Designing a minibinder against a DUF4143 domain-containing protein

A tryptophan on a loop marks one edge of the binding site on this target, a DUF4143 domain-containing protein. The site also takes in a second loop bearing a phenylalanine and a helical face that mixes hydrophobic and charged side chains. The binder is a helical miniprotein of 94 residues.

Target sequence: MPKIYINDSGLASNLVSFSSDTGKFMENLVFLELKKKELAGISEVYYWKDYQSKEIDFVVREDLRIKQLIQVTHANARDEIEKREIKTLLKASKELACKNLLVITWDYEDEESTEGKKIKFIPL

Starting binder sequence: SLAKKIYKKYRGSKNPESVQILLYFIYAYERNDEELREIILEAFSKAGEDIFEEAEELLREAAKDLGIPEKEAEKMLSSLKKMREEYLRRRAAQ

In silico complex, binder last:
């Protein structure tokens, strides 16, 4: 059974961690932006993991509703984004009742519809 | 994005904490976002005092290597120094 987990490992610990892994660098910047909104009282930040260890990097909650699901991937073109990333996003969308689906990429911007849901690709 | 260029330049650095503070500073600077600067200050509140000085040195090097106009580089450096001054002030008050 998939679960939403509190992203509560401590602001200092998450943000001070440097990584030569580009994906982790990207995740840290996205987390910085999301934490800003959380500290302003606008939203809450979580992550989601299903029973098969599939993950959504960030789950944004506003006003007691899941407002956005965010995957972060080091990609410069659509074909560099693994099909598994999109399938997991669509699964979480259904289970969490959230249609606002975002993929943060390194250098790829687009928008596509799949399975009746719109997915935005926005570069970091 | 300047943050991406600086990341690529320093990705293999042996000064990871200083590179990290520089990257966050640049990210917040490009957006003129005071709230992000505050979050960065809080996140690094217990870091070693020399990380900001090292970050300033890294910024000078990157500005030269990436061809940033001297006037813009000095504005960024001045902003980073103000952030360091606030960090030191908070640390002294603890």
């Amino acid at each position: 059974m998939p679960k939403i987990y509190i992203n509560d490992s401590g602001l200092a610990s998450n943000l001070v961690s440097f990584s030569s892994d580009t994906g982790k660098f990207m995740e840290n910047l996205v987390f910085l932006e999301l934490k800003k909104k959380e500290l302003a009282g606008i939203s809450e930040v979580y992550y989601w993991k299903d029973y098969q260890s599939k993950e959504i990097d960030f789950v944004v909650r506003e006003d007691l509703r899941i407002k956005q699901l965010i995957q972060v991937t080091h990609a410069n073109a659509r074909d560099e984004i693994e099909k598994r990333e999109i399938k997991t996003l669509l699964k979480a969308s259904k289970e969490l009742a959230c249609k606002n689906l975002l993929v943060i990429t390194w250098d790829y911007e687009d928008e596509e519809s799949t399975e009746g849901k719109k997915i935005k690709f926005i570069p970091l | 994005s300047l943050a991406k260029k600086i990341y690529k330049k320093y990705r293999g650095s042996k000064n990871p904490e200083s590179v990290q503070i520089l990257l966050y500073f640049i990210y917040a600077y490009e957006r003129n976002d005071e709230e992000l600067r505050e979050i960065i200050l809080e996140a690094f509140s217990k870091a070693g005092e020399d990380i900001f000085e090292e970050a300033e040195e890294l910024l000078r090097e990157a500005a030269k290597d990436l061809g940033i106009p001297e006037k813009e580089a000095e504005k960024m450096l001045s902003s980073l120094k103000k952030m360091r001054e606030e960090y030191l002030r908070r640390r002294a008050a603890q």

Every structure and every effect on binding described here is a computed prediction, not a measurement. Each variant is built on the current lead, the best design up to that point, and is compared with it. Swapped residues always belong to the binder, and the residues they contact belong to the target.

1. The first variant combines Tyr7Val, Lys8Ile, Val19Gly and Leu23Tyr. Tyr7, in the first helix, lies against target Phe18, Thr22 and Phe25 and hydrogen-bonds to the backbone of Ser19, Ser20 and Thr22. Lys8 touches Trp106, Val19 touches Phe18, and Leu23 touches Phe25. The predicted annotation for this set is affinity-reducing. Val7 reaches Phe25 and Trp106 but lacks the hydrogen bonds, and Gly19 loses contact. These losses probably outweigh Tyr23's added reach to Leu29.

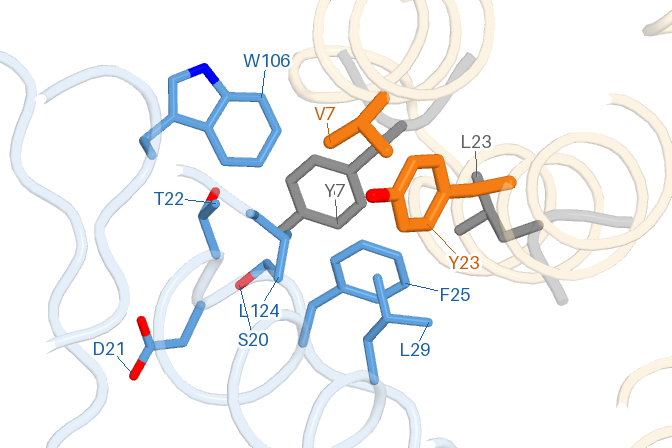
Tyr7Val and Leu23Tyr near target Thr22, Phe25, Leu29 and Trp106, with old side chains in gray, new ones in orange and target residues in blue. Each close-up shows one of several predicted models, with close polar atoms joined by dashes; the text follows the consensus of the predictions, so the two can differ.

2. Arg11Leu replaces a loop residue resting on target Ser20, and Arg31Leu removes a salt bridge to target Glu33 from the second helix. In the model, the pair seems to diminish affinity. Leu11 only grazes Thr22, Leu31 finds no steady partner, and the binder shifts, costing Tyr7 some of its backbone hydrogen bonds. Leucine may be a poor match for these polar surroundings.

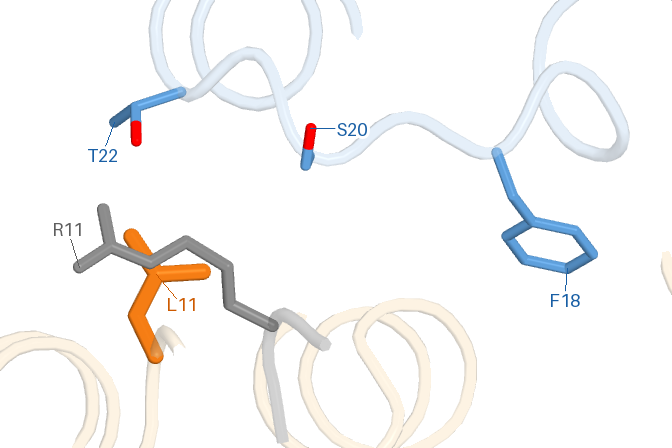
Arg11Leu beside target Phe18, Ser20 and Thr22.

3. Val19Ala and Glu35Gly trim side chains that touch target Phe18 and Lys36, respectively. Versus the current lead, this variant is predicted to be about an equally good binder, and it is not carried forward. Ala19 still reaches Phe18, and although Gly35 nearly loses Lys36, binder Asp33 now leans against that lysine. Neither original side chain appears essential.

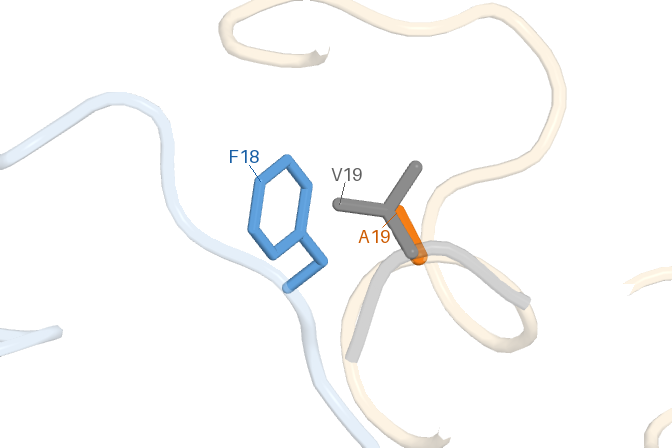
Val19Ala beside target Phe18.

4. Lys4Gln, Tyr7Arg and Tyr27Glu come together. Lys4 lies along target Trp106 and Leu124 and hydrogen-bonds to the Trp106 backbone. Tyr7 holds the loop around Ser20, while Tyr27 covers Leu29 and Leu32 and hydrogen-bonds to Glu33. The swaps are expected to weaken binding greatly, and the binder can no longer be placed reliably. Two aromatic rings give way to charges, and Glu27 would face the like-charged Glu33, so several causes are plausible.

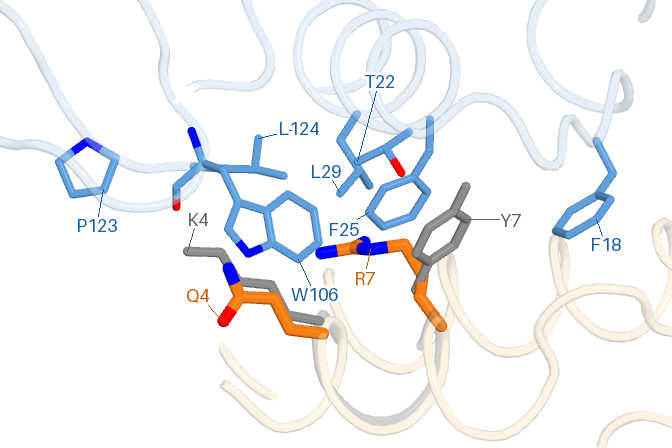
Tyr7Arg and Lys4Gln laid onto the earlier design's pose, near target Phe18, Phe25, Trp106 and Leu124.

5. Tyr24Ser and Tyr29Phe both alter the second helix. Tyr24 sits among target Leu15, Leu29 and Leu32 and hydrogen-bonds to the Leu15 backbone, whereas Tyr29 has no steady contact. Predicted binding to the target after these swaps is reduced, tentatively. Ser24 just brushes Leu29 and Leu32, Phe29 stays off the interface, and binder Arg31 loses its salt bridge. Serine is probably too small to cover the leucine patch.

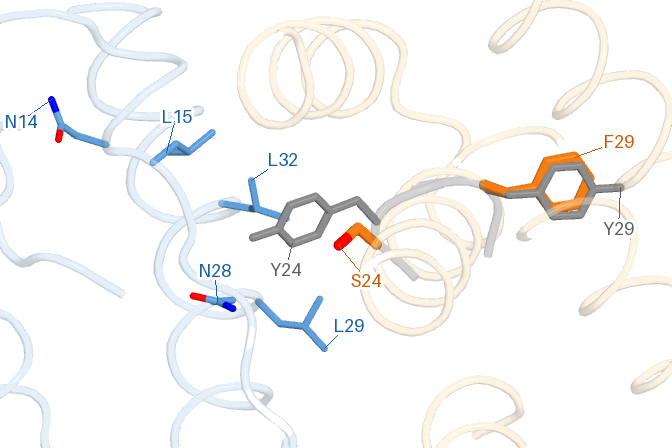
Tyr24Ser and Tyr29Phe, with target Leu15, Asn28, Leu29 and Leu32.

6. Leu23His changes a residue lying against target Phe25. Asp33Arg reverses a loop charge that pairs with target Lys36 but also sits near target Glu33. Together they make computed binding much weaker, with no trustworthy placement of the binder. Arginine might suit Glu33 but would repel Lys36, and histidine is a more polar neighbor for Phe25. Either could be responsible.

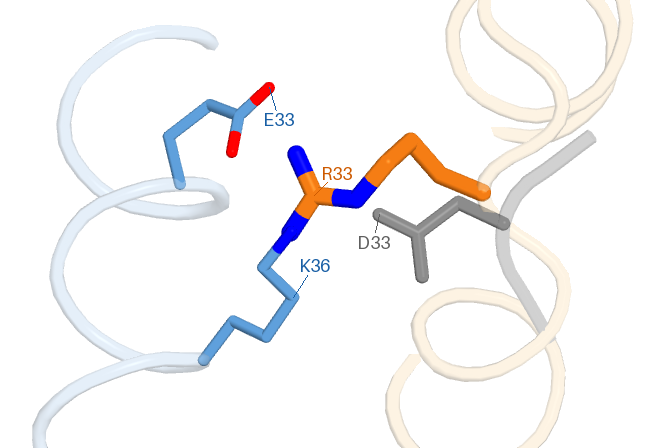
Asp33Arg laid onto the earlier design's pose, beside target Glu33 and Lys36.

7. Asp33Asn neutralizes the same loop residue, alongside Leu36Met and Ile39Thr in the third helix. Leu36 touches target Leu32 and Lys36, and Ile39 nestles among target Leu11, Leu32, Lys36 and Leu39. The predicted annotation is strongly affinity-reducing. The binder shifts, Met36 and Thr39 retain only Leu32, and the salt bridges from binder positions 31 and 33 disappear. Thinner hydrophobic packing and lost charge pairing probably both contribute.

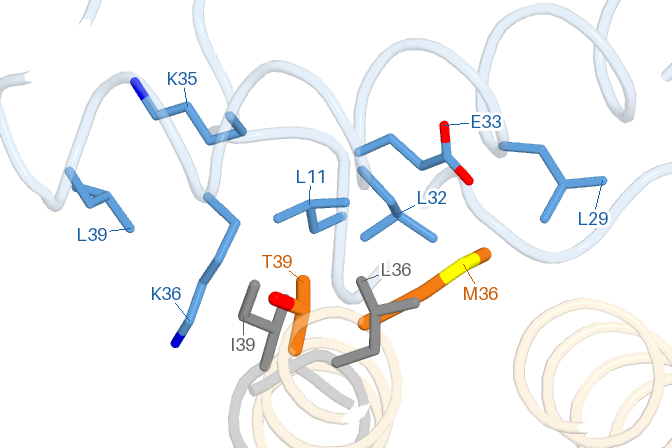
Ile39Thr and Leu36Met near target Leu11, Leu32, Lys36 and Leu39.

8. Leu36Ile and Ile39Trp alter the same two neighbors of target Leu32 and Lys36. In the prediction, they seem to diminish affinity sharply, and no dependable complex emerges. Both new residues are hydrophobic, which points to shape: tryptophan may be too bulky here, and isoleucine branches closer to the backbone than leucine does.

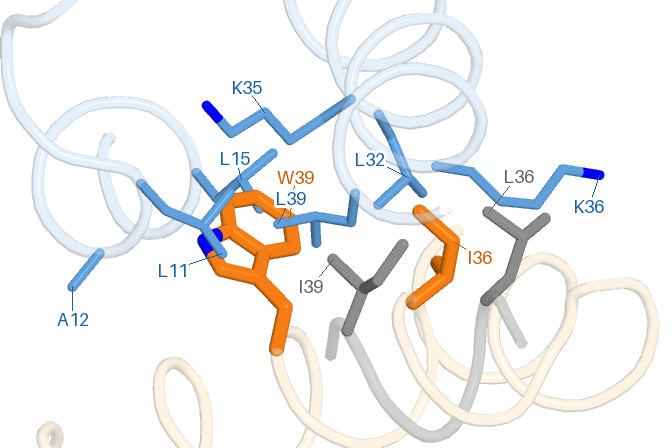
Ile39Trp and Leu36Ile laid onto the earlier design's pose, near target Leu15, Leu32, Lys36 and Leu39.

9. Tyr24Ile, Glu35Gln and Leu36Thr come next. Tyr24 and Leu36 both meet target Leu32, and Glu35 and Leu36 both touch target Lys36. Versus the current lead, this variant is predicted to be a far weaker binder, and its position on the target is uncertain. Since position 35 tolerated glycine, the likelier cause is the loss of cover over Leu32 from positions 24 and 36.

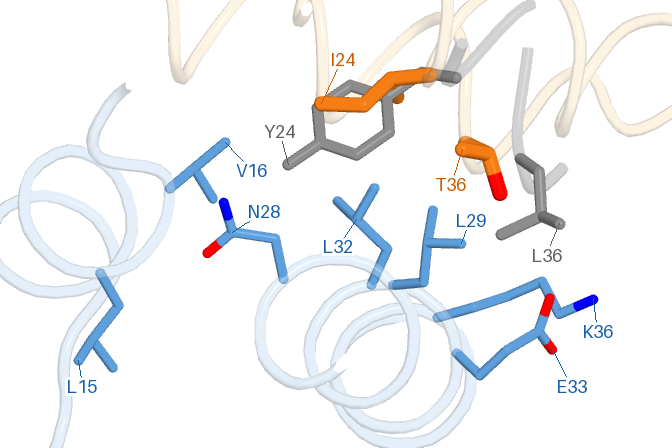
Tyr24Ile and Leu36Thr near target Leu15, Leu29, Leu32 and Lys36.

10. Tyr7Arg returns, this time with Glu42His. Tyr7 bridges target Phe18, Phe25 and the backbone between them, while Glu42 only skims Leu11. The pair is expected to weaken binding severely, leaving no credible docking arrangement. Both variants carrying Arg7 fare this way, which suggests that a flexible, charged chain cannot stand in for the tyrosine, though neither tests it alone.

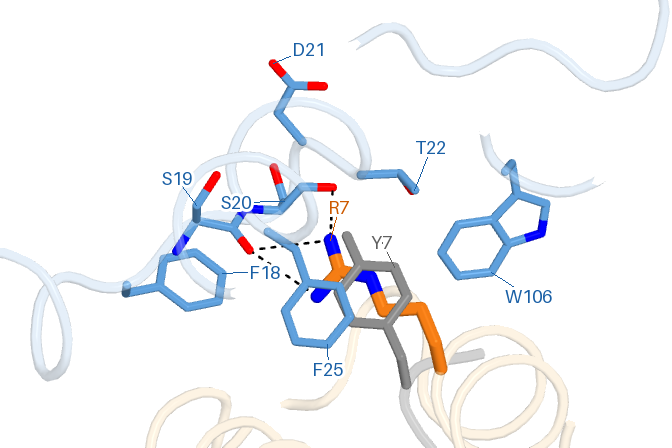
Tyr7Arg near target Phe18, Ser20, Thr22 and Phe25.

11. Ser13Lys changes a loop residue with no steady contact. With it come Ile39Leu, in the cluster around target Leu32, and Ala43Tyr, where alanine touches only Leu15. Predicted binding after these swaps is improved, tentatively, and the variant becomes the current lead. Tyr43 spreads across target Ala12, Leu15, Phe31 and Leu32, Leu39 trades Leu11 for Lys35, and Lys13 stays clear. The large ring plausibly covers hydrophobic surface that alanine left open. The whole binder also shifts, bringing its Tyr7 to Trp106 and its Gln20 to the Ser19 backbone.

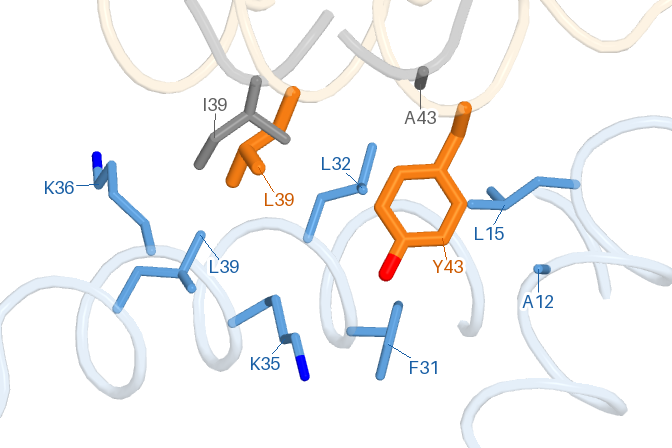
Ile39Leu and Ala43Tyr among target Ala12, Leu15, Phe31, Leu32 and Lys35.

12. Glu17Arg reverses the charge of a residue now touching target Phe18, and Tyr43Phe removes the hydroxyl from the ring beside Phe31. The pair makes computed binding essentially no different, so the lead stands. Arg17 still touches Phe18. Phe43 keeps Leu15 and Leu32 but loses Ala12 and Phe31, while binder Lys4 gains a salt bridge to Asp107. The ring at position 43 appears to matter more than its hydroxyl.

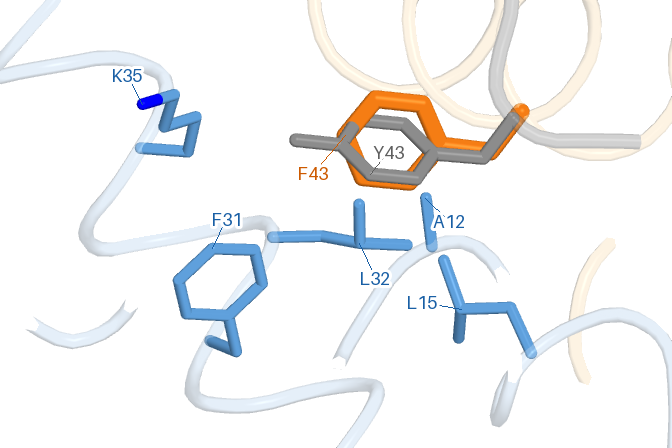
Tyr43Phe near target Ala12, Leu15, Phe31 and Leu32.

13. Glu17Met, Tyr24Trp and Arg31Tyr all fall in the second helix. Glu17 touches target Phe18, and Arg31 now only grazes Glu33. Tyr24 contacts Phe25, Asn28, Leu29 and Leu32, with a hydrogen bond to Asn28. The predicted annotation is strongly affinity-reducing, and the model cannot settle on a complex. Tryptophan may crowd the site. With serine and isoleucine also appearing in weaker variants, position 24 seems to need tyrosine's particular fit.

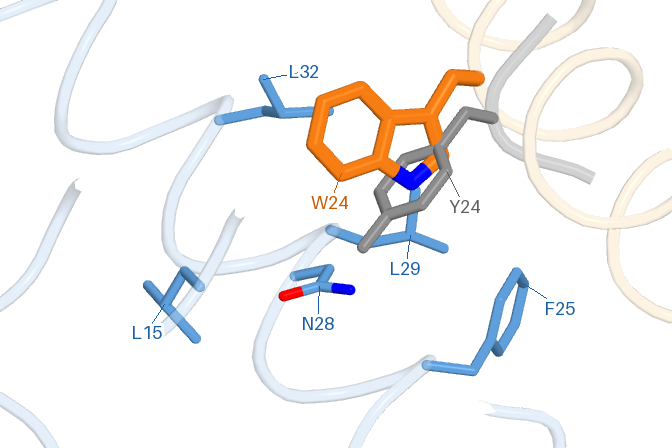
Tyr24Trp among target Phe25, Asn28, Leu29 and Leu32.

14. This variant carries Ile21Phe, Phe44Tyr, Ala47Ile and Ser78Ala. Ile21 touches target Phe18, Phe44 touches Leu15 and Phe18, and the other two have no steady contact. In the model, the set seems to diminish affinity greatly. Ile47 reaches Val16, but Phe21 and Tyr44 lose the target, and binder Tyr24 and Leu39 come away from Leu32. Several enlarged side chains close together may disturb how the helices sit, so no single swap can be blamed.

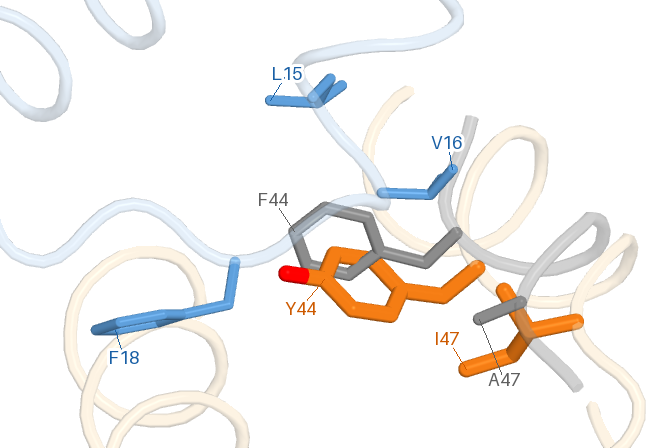
Phe44Tyr and Ala47Ile near target Leu15, Val16 and Phe18.

15. Ala3Met and Lys8Glu change first-helix residues that have no steady target contact in the current lead. Against that lead, this variant is predicted to be the stronger binder, and it takes over. Met3 reaches target Phe25 and Trp106, while Glu8 stays off the interface. Methionine's long, flexible, nonpolar chain suits aromatic neighbors and is the likelier source of the gain, although the swaps are not tested separately.

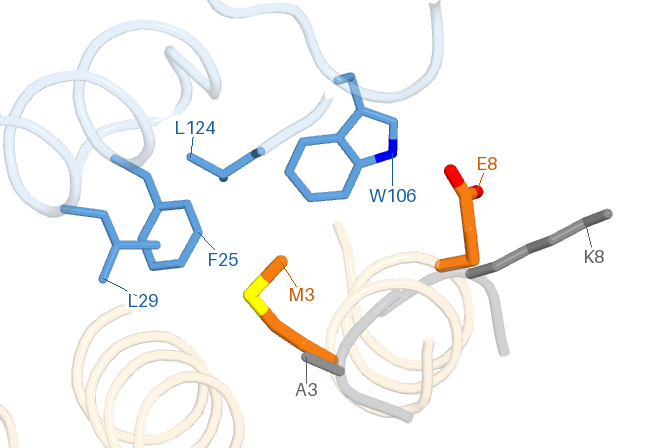
Ala3Met and Lys8Glu, with target Phe25, Leu29, Trp106 and Leu124.

16. Glu17Asn, Tyr27Phe and Leu36Lys are made together. Glu17 lightly brushes target Val16 and Phe18, Tyr27 rests on Leu29 and hydrogen-bonds to Glu33, and Leu36 lies against Leu32. The swaps are expected to weaken binding greatly. Asn17 touches Phe18, and Phe27 keeps Leu29 but loses the hydrogen bond. Lys36 forms a salt bridge with Glu33, yet it sits near the target's own Lys36, and binder positions 36 and 39 both lose Leu32. The new charge pair apparently cannot repay these losses.

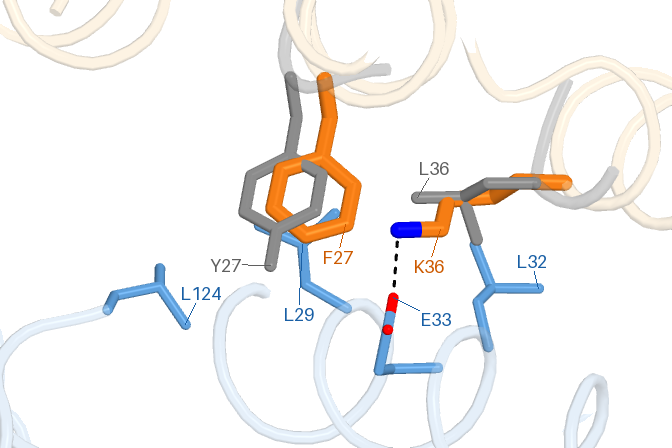
Leu36Lys and Tyr27Phe near target Leu29, Leu32 and Glu33.

17. Lys14Leu, Phe44Tyr, Leu66Arg and Ser79Val are combined. Only Phe44 has steady contacts beforehand, with target Leu15 and Val16. Predicted binding after these swaps is improved, tentatively, making this the current lead. Leu14 settles from its loop onto target Ser20, Thr22 and Phe25, and Tyr44 meets Val16 and Phe18. Arg66 and Val79 remain off the interface. Leu14's new hydrophobic contact is a plausible cause. Tyr44 also appeared in the much weaker variant 14, so its value may depend on its neighbors.

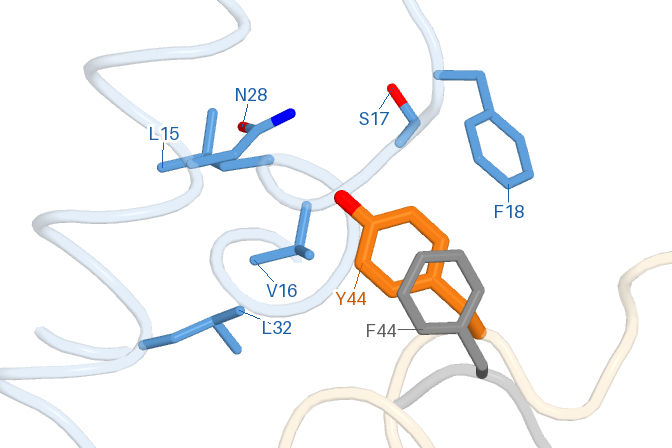
Phe44Tyr near target Leu15, Val16 and Phe18.

18. Arg11Lys, Asn15Pro and Ser78Ala alter residues with little hold on the current lead's interface: Asn15 skims target Ser20, and the others have no steady contact. The swaps make computed binding weaker, and the lead stands. None of the new side chains engages the target, and the contacts do not explain the drop. Proline may restrict the loop that carries binder Leu14.

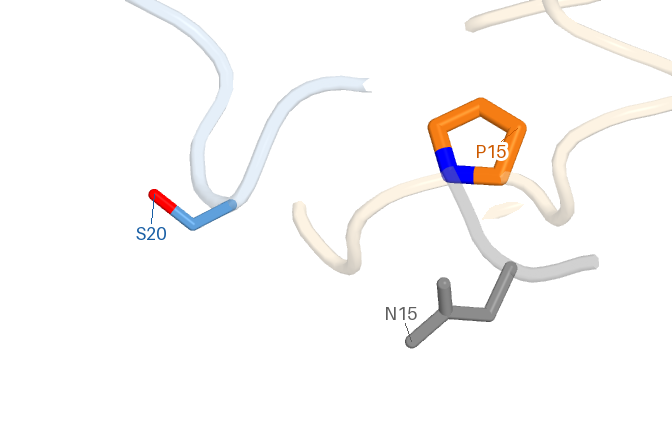
Asn15Pro beside target Ser20.

The best design overall is variant 17, which is predicted to bind far better than the start and has a confidently modelled interface. It carries Ala3Met, Lys8Glu, Ser13Lys, Lys14Leu, Ile39Leu, Ala43Tyr, Phe44Tyr, Leu66Arg and Ser79Val.

Final binder sequence: SLMKKIYEKYRGKLNPESVQILLYFIYAYERNDEELRELILEYYSKAGEDIFEEAEELLREAAKDRGIPEKEAEKMLSVLKKMREEYLRRRAAQ

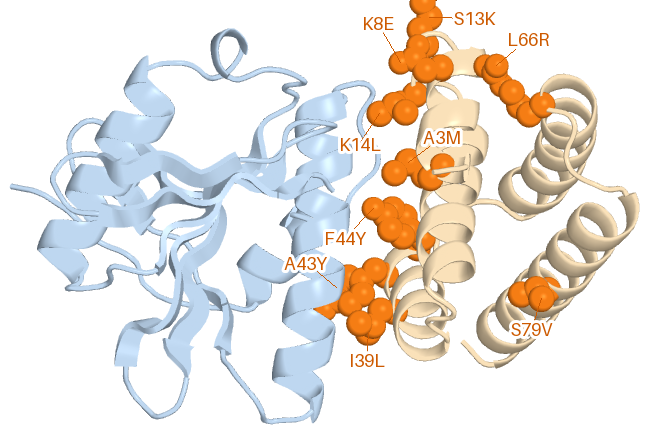
The whole final complex, with the target in pale blue, the binder in pale orange and the side chains that differ from the start as orange spheres.

For this target, the predictions favor broad hydrophobic cover supported by well-placed hydrogen bonds. Around target Phe25 and Trp106, they favor nonpolar chains such as binder Met3, Leu14 and Leu23, with Lys4 bonding to the Trp106 backbone. Binder tyrosines at 7, 24 and 27 each supply a ring for packing and a hydroxyl for hydrogen bonding, to target Thr22, Asn28 and Glu33, respectively. Target Leu32 is best served by leucines at binder positions 36 and 39 and an aromatic ring at 43. Binder Gln20, Ile21 and Tyr44 cover target Phe18, and binder Asp33 pairs with target Lys36.

Binder positions 17, 19 and 35 look more forgiving. The predictions disfavor replacing the three central tyrosines, putting polar or charged residues at 36, using a small polar or very bulky residue at 39, and removing the negative charge at 33. Because every variant combines swaps, each of these preferences is an inference from the pattern of results.